# Tuning a minibinder against a bacterial C_GCAxxG_C_C family protein

The target is a bacterial C_GCAxxG_C_C family protein, or possibly one domain of it: MNKFETTAANYYMNGFNCAQAVLVAYKEELSIPEKELLKISCGFGAGMGRLQNTCGAVSGAYMVIGLKFGKDSKEDNDAREKTYGLVREFDLEFKRKHISSNCKELLNCDLLSEDGQKYFKENNLSETICRKCVVDSVSILNKLLKK

The starting design is a 94-residue minibinder: QESFSPEEQKVLRNFRQLLPLYMRRFEQYKADYPDDGLSDQEVLAKFMEILFERYGAILFSLDNLSEASKQRLAAIMDEELEQAKEEQSEEISQ

Co-folded model of the target and the binder:
């Protein structure tokens, strides 16, 4: 694993969620304090607060893309279109590795239920699925960023 | 199934429930990305490989099964995935 992948995996395994791990892995390139990166991404974990929508590793990747290329003035529609193009490329590559970018579909259990939490823990899904999604999200990002 | 412990039976049931979900996702992927440069057979093989690798990682992470049980279950899963690929490939070729 390269430096970015290792950093993301370490944050994920040390108490941060998938979105936080992916975004913070790029902290040295983003000119934003780490604390702010962690805060803005926090709500996207567990597919947005355990609603199990978009995987946090995917959302974190989109935040990196947006911070690097995003439209920051009303006239810069080229930046928007570039950002959207990178998002669509990311989606294709992520689905080639994981089939779905939806947390519920990735885990096949309901994180808001007692039975789902038990299933998640008993099957080690944090490591067997979510950690891999974090590492693979960073791997895909690095290819798109030509690293 | 009578030769499998309750824990082994649970693993097989969970795996077998995933297979039709992956088949539906394969069909959706073909619909969403018809020109991605891969044949339908290549996509199918990739999806079955992902299912095998993913459920294999779950299986070998479990603490309530012996290594011998894990190896036997993995072989059964591999055999069922190969059969599913053959059946779907015949459908694709028609």
């Amino acid at each position: 694993m390269n430096k970015f992948e290792t950093t993301a995996a370490n944050y994920y395994m040390n108490g941060f969620n998938c979105a936080q791990a992916v975004l913070v892995a790029y902290k040295e390139e983003l000119s934003i304090p780490e604390k702010e990166l962690l805060k803005i991404s926090c709500g996207f974990g567990a597919g947005m607060g355990r609603l199990q929508n978009t995987c946090g590793a995917v959302s974190g990747a989109y935040m990196v893309i947006g911070l690097k290329f995003g439209k920051d003035s009303k006239e810069d529609n080229d930046a928007r279109e570039k950002t959207y193009g990178l998002v669509r490329e990311f989606d294709l590559e992520f689905k080639r590795k994981h089939i779905s970018s939806n947390c519920k579909e990735l885990l096949n259990c309901d994180l808001l239920s007692e039975d789902g939490q038990k299933y998640f823990k008993e099957n080690n899904l944090s490591e067997t699925i979510c950690r891999k999604c974090v590492v693979d999200s960073v791997s895909i990002l690095n290819k798109l960023l030509k690293k | 199934q009578e030769s499998f412990s309750p824990e082994e039976q649970k693993v097989l049931r969970n795996f077998r429930q995933l297979l039709p979900l992956y088949m539906r996702r394969f069909e959706q992927y073909k619909a969403d990305y018809p020109d991605d440069g891969l044949s339908d057979q290549e996509v199918l093989a990739k999806f079955m490989e992902i299912l095998f690798e993913r459920y294999g990682a779950i299986l070998f992470s479990l603490d309530n099964l012996s290594e011998a049980s894990k190896q036997r279950l993995a072989a059964i899963m591999d055999e069922e995935l190969e059969q599913a690929k053959e059946e779907q490939s015949e459908e694709i070729s028609q």

Two binder helices and their connecting loop face the site. The first helix runs past target E122, N108, E105 and I99, the loop lies by R96, and the second helix reaches from K97 to target residues N123 through I129. Every residue discussed with a number above 90 is the target's, and the rest are the binder's.

All structures and effects here come from computation, not experiment. Each variant is compared with the template, the best design so far.

## 1. R54Q and I58R

What happens to predicted affinity when R54Q and I58R enter the binder?

Result: It falls sharply. In the template, R54 hydrogen-bonds to target H98 and rests on I129, while I58 packs against N123 and L125. The variant finds no reliable pose. Shortening one contact and putting charge into another could each be responsible.

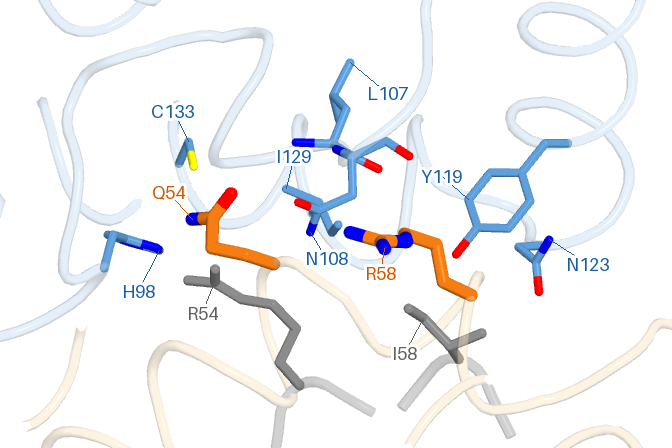
I58R and R54Q laid onto the earlier pose near target H98, N123 and I129, with old side chains gray, new ones orange and target residues blue. The close-ups each come from a single predicted structure, whose polar contacts are dashed; some don't hold up in repeat predictions, and the text doesn't count them.

## 2. D36E and L38A

Would you expect the D36E, L38A variant to bind less or more avidly than the template?

Result: About equally, in the model. Position 36 loses its backbone hydrogen bond to target R96, which L38 only grazed. Binder Y22 and Y29 gain contacts while Y33 and R54 lose some, so the changes may cancel. Neither swap is kept.

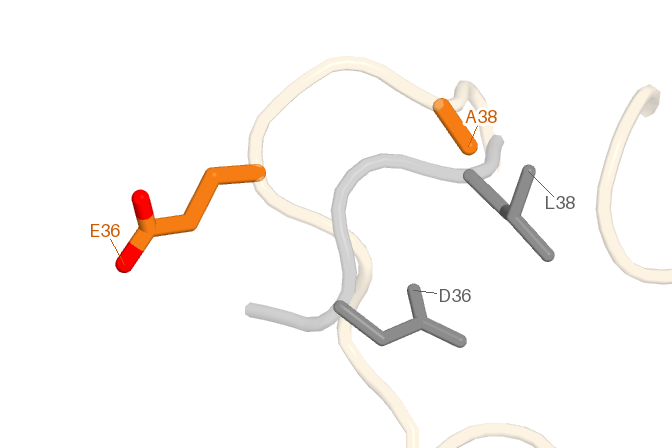
D36E and L38A, with the old binder laid onto the new pose and no target residue close enough to draw.

## 3. F47Y and I58R

True or false: the F47Y, I58R variant is predicted to outperform the template.

Result: False, it is predicted to do far worse. The template's F47 packs on target I99, and the variant cannot be placed with confidence. Both variants carrying I58R have collapsed, hinting that a long, charged side chain suits the surface by L125 poorly.

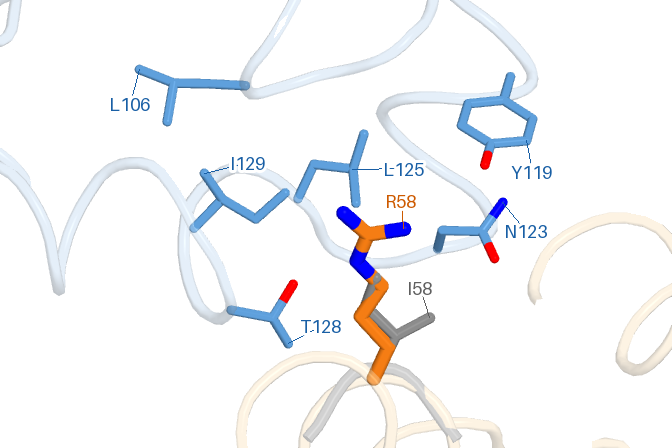
I58R near target N123, L125, T128 and I129.

## 4. I50T and I58F

Do I50T and I58F leave predicted binding unchanged?

Result: No, it drops steeply. I50 covered target K97 and I99, and threonine offers less nonpolar surface. Phenylalanine keeps position 58 hydrophobic but may be too bulky. With no dependable pose, the two effects cannot be separated.

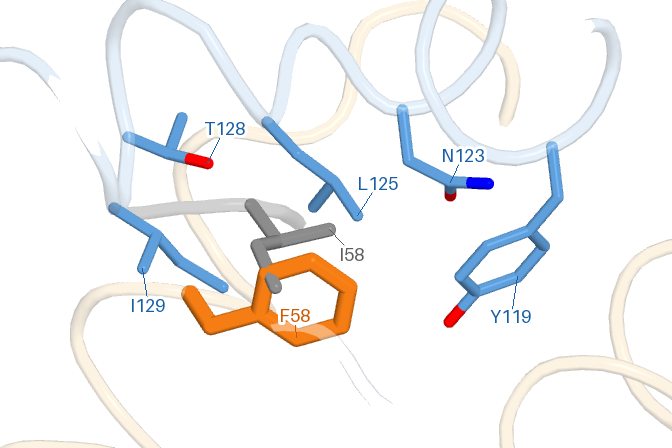
I58F near target N123, L125 and T128.

## 5. K10R and D36E

In the model, do K10R and D36E tighten or loosen the complex?

Result: They tighten the modelled complex. R10 keeps the salt bridge that K10 made with target E122, while E36 gives up the backbone bond to R96. Arginine's broad guanidinium group may pair better with glutamate, although neither swap is tested alone. Both join the template.

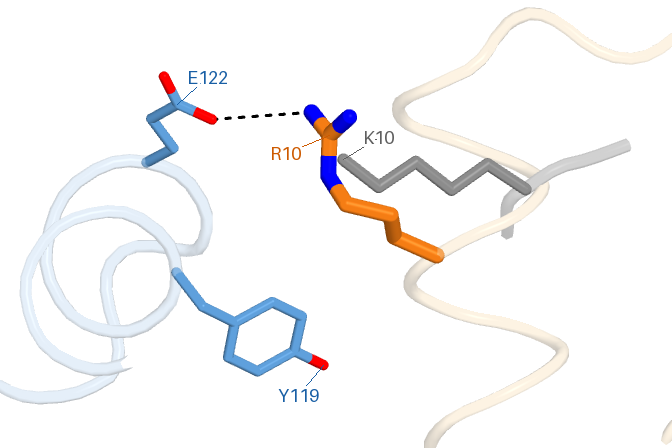
K10R beside target Y119 and E122.

## 6. F47N and R54L

What happens to predicted affinity with F47N and R54L?

Result: It plunges, and no credible pose remains. Asparagine takes away the ring that lay on target I99. R54 only brushes H98, L106 and I129 in this template, so its contacts alone would hardly explain such a loss.

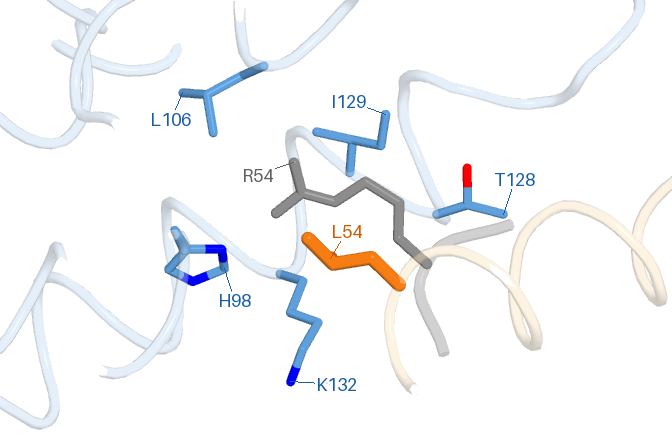
R54L laid onto the earlier pose near target H98, L106 and I129.

## 7. N14G and Y22F

Should the N14G, Y22F variant bind less or more avidly than the template?

Result: Far less avidly, by prediction. N14 packed on target Y119 and Y22 on I99, and the variant has no trustworthy pose. Glycine removes a side chain and tends to destabilize helices, while phenylalanine lacks tyrosine's hydroxyl. Either change could matter.

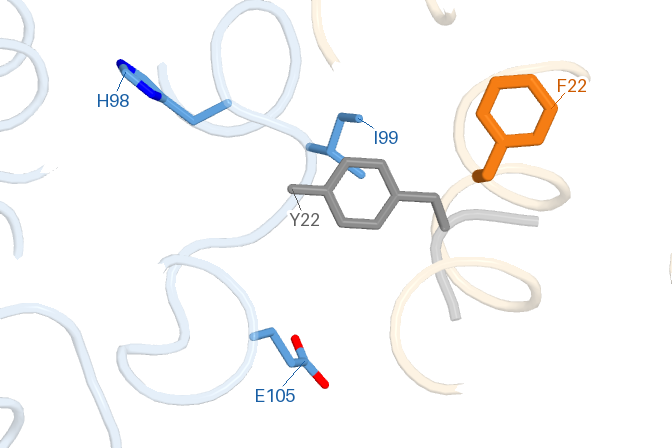
Y22F near target H98, I99 and E105.

## 8. N14F and Q17H

True or false: the N14F, Q17H variant would beat the template in the model.

Result: False, its predicted binding is much weaker, again without a secure pose. Q17 had no lasting target contact, so suspicion falls on N14. Together with variant 7, this suggests that the spot against target Y119 prefers a modest polar side chain to either glycine or a ring.

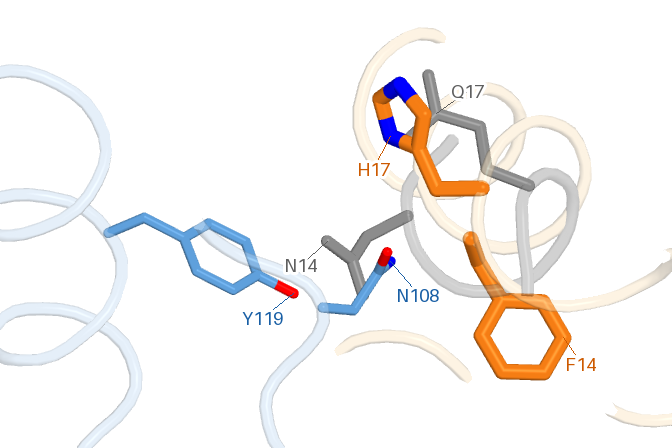
N14F and Q17H near target N108 and Y119.

## 9. Q17F and F47L

Is predicted binding unchanged by Q17F and F47L?

Result: No, it goes down. F17 finds new packing on target E105 and N108, but L47 loses hold of I99 and the pose shifts. Binder R13 picks up N108 and Y119, while the R10 salt bridge and the packing of N14 and L18 disappear. The new contacts apparently fail to repay those lost.

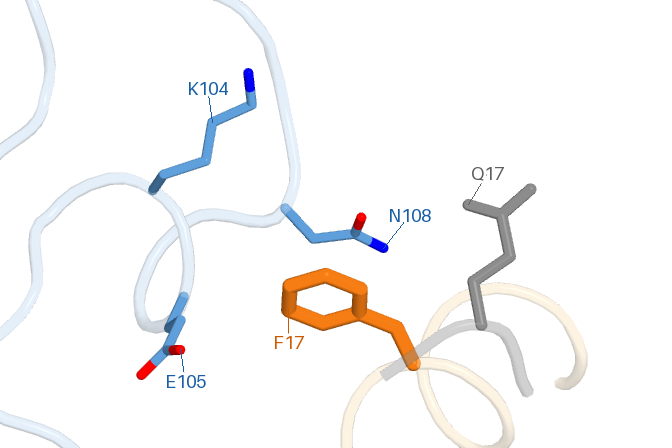
Q17F near target K104, E105 and N108.

## 10. L18D and Q28R

Do L18D and Q28R tighten or loosen the computed complex?

Result: They tighten it in the model. D18 still packs on target N108, as leucine did, and adds a hydrogen bond to Y119. R28 forms a salt bridge with E105, where glutamine made no lasting contact, and Y22 gains a bond to the L106 backbone. This polar patch seems to reward complementary partners. Both swaps are carried forward.

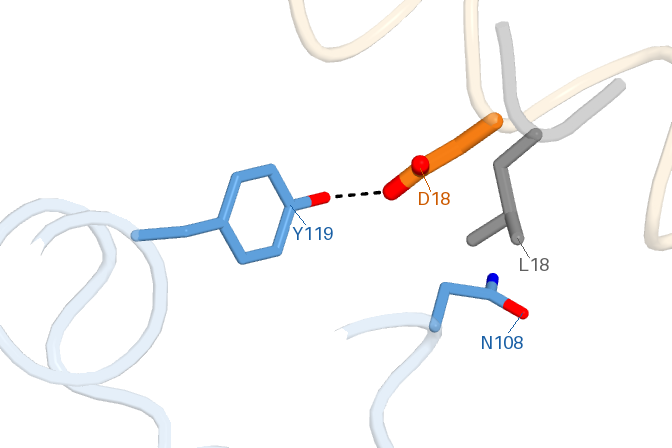
L18D near target N108 and Y119, with the old binder laid onto the new pose.

## 11. Y22N and R25K

How does predicted affinity respond to Y22N and R25K?

Result: It rises. N22 trades tyrosine's packing on target N108 and bond to the L106 backbone for a hydrogen bond to N108. K25 preserves arginine's contacts with I99, E105 and N108. D18 now also bonds to N108, and N14 to E122. The smaller residues may let this polar network settle into place, and both enter the template.

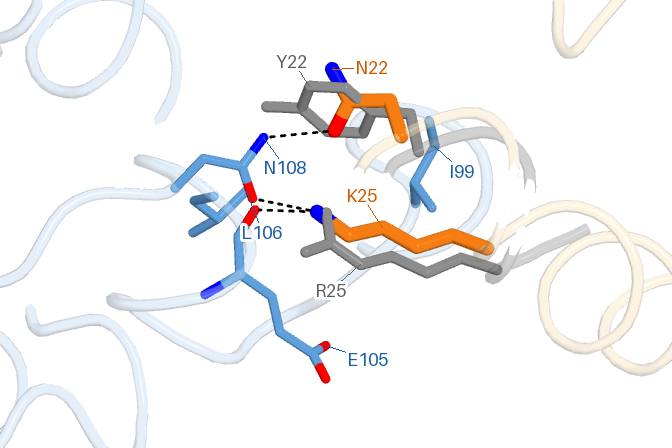
R25K and Y22N near target I99, E105, L106 and N108.

## 12. R28H and S61A

Would you expect the R28H, S61A variant to bind less or more avidly?

Result: Less avidly, the model says. Histidine, shorter and mostly uncharged, loses the salt bridge to target E105. S61 held N124 through both backbone and side chain, whereas alanine merely skims N124 and T128. Two polar anchors go at once, so their shares are unknown.

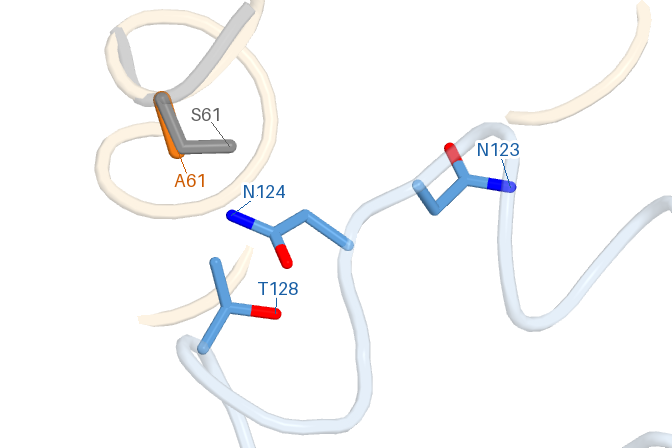
S61A near target N123, N124 and T128.

## 13. S5T and K25R

True or false: the S5T, K25R variant is predicted to outperform the template.

Result: False, the predictions roughly tie. Position 5 has no stable target contact either way. R25 keeps the hydrogen bonds to the target's E105 backbone and N108, though not the packing on I99. Either basic residue seems to serve, which points toward Y22N as the useful swap in variant 11. The template stays.

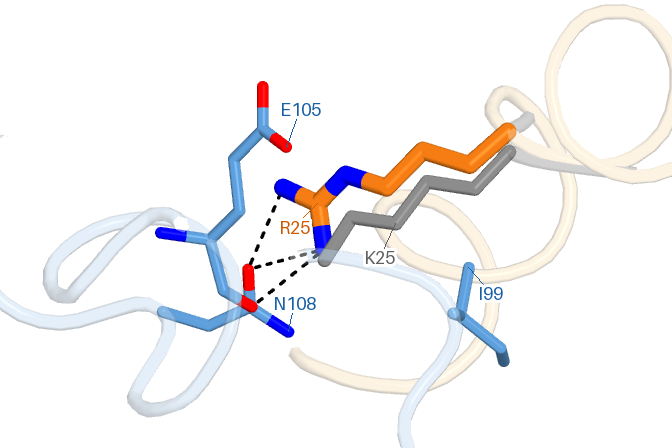
K25R near target I99, E105 and N108.

## 14. D18L and L21N

Do D18L and L21N leave modelled binding unchanged?

Result: No, it is predicted to fall a long way. L18 packs on target N108 but cannot make aspartate's hydrogen bonds to N108 and Y119, and N21 loses leucine's packing on N108. The bonds from N14 to E122 and N22 to N108 also vanish, as does R10's packing on E122, while R54 gains a bond to the H98 backbone. The first helix's contacts appear to depend on one another.

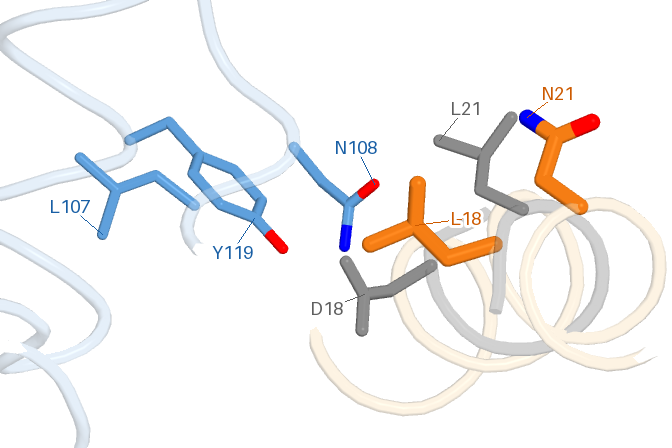
D18L and L21N near target L107, N108 and Y119.

## 15. Y29F and F47Y

In the model, do Y29F and F47Y tighten or loosen the complex?

Result: They loosen the modelled complex. Both rings still touch target I99, but F29 loses tyrosine's packing on R96 and its hydrogen bond to that backbone. R54 also loses a bond to the L106 backbone. The missing hydroxyl at 29 is a plausible cause, though the added one at 47 may contribute.

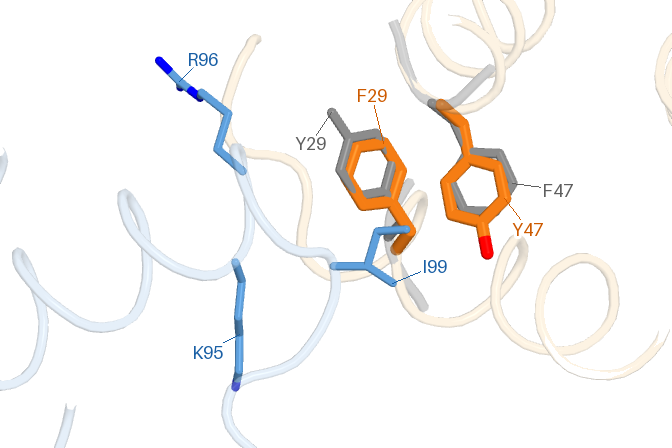
Y29F and F47Y near target K95, R96 and I99.

## What this target wants

The best design is variant 11, which carries K10R, L18D, Y22N, R25K, Q28R and D36E: QESFSPEEQRVLRNFRQDLPLNMRKFERYKADYPDEGLSDQEVLAKFMEILFERYGAILFSLDNLSEASKQRLAAIMDEELEQAKEEQSEEISQ

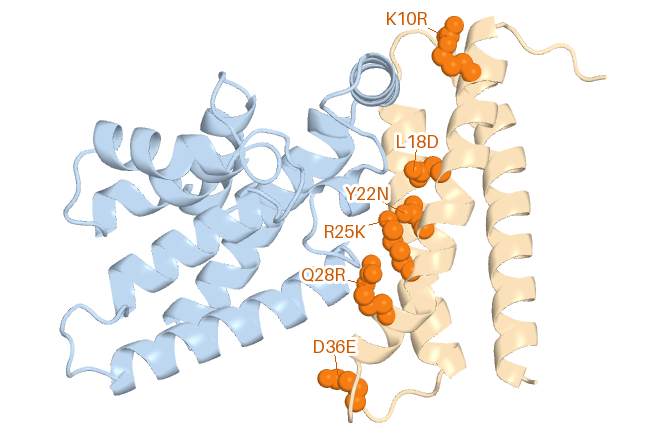
The whole final complex, with the target pale blue, the binder pale orange and side chains that differ from the start as orange spheres.

Its modelled interface is confident, and it is predicted to bind far better than the starting design. Since swaps came in pairs, preferences at single positions remain inferences.

Along the first helix, the predictions favor matched polar groups. Binder R10 and N14 engage target E122, with N14 also lying on Y119. D18 bonds to Y119 and joins N22 and a basic residue at 25 around N108, where L21 supplies packing. R28 pairs with E105. Target R96 takes Y29's hydroxyl at its backbone, packing from Y33 and, in the final model, a salt bridge from E36.

On the second helix, the predictions favor the original residues: F47 and I50 over target I99, R54 by L106 and I129, compact A57 and I58 by T128 and L125, and S61 bonding to N124.

They argue against charge or an aromatic ring at 58, smaller or more polar residues at 47 and 50, glycine or bulk at 14, and swaps that strip away the polar contacts at 18, 28, 29 or 61.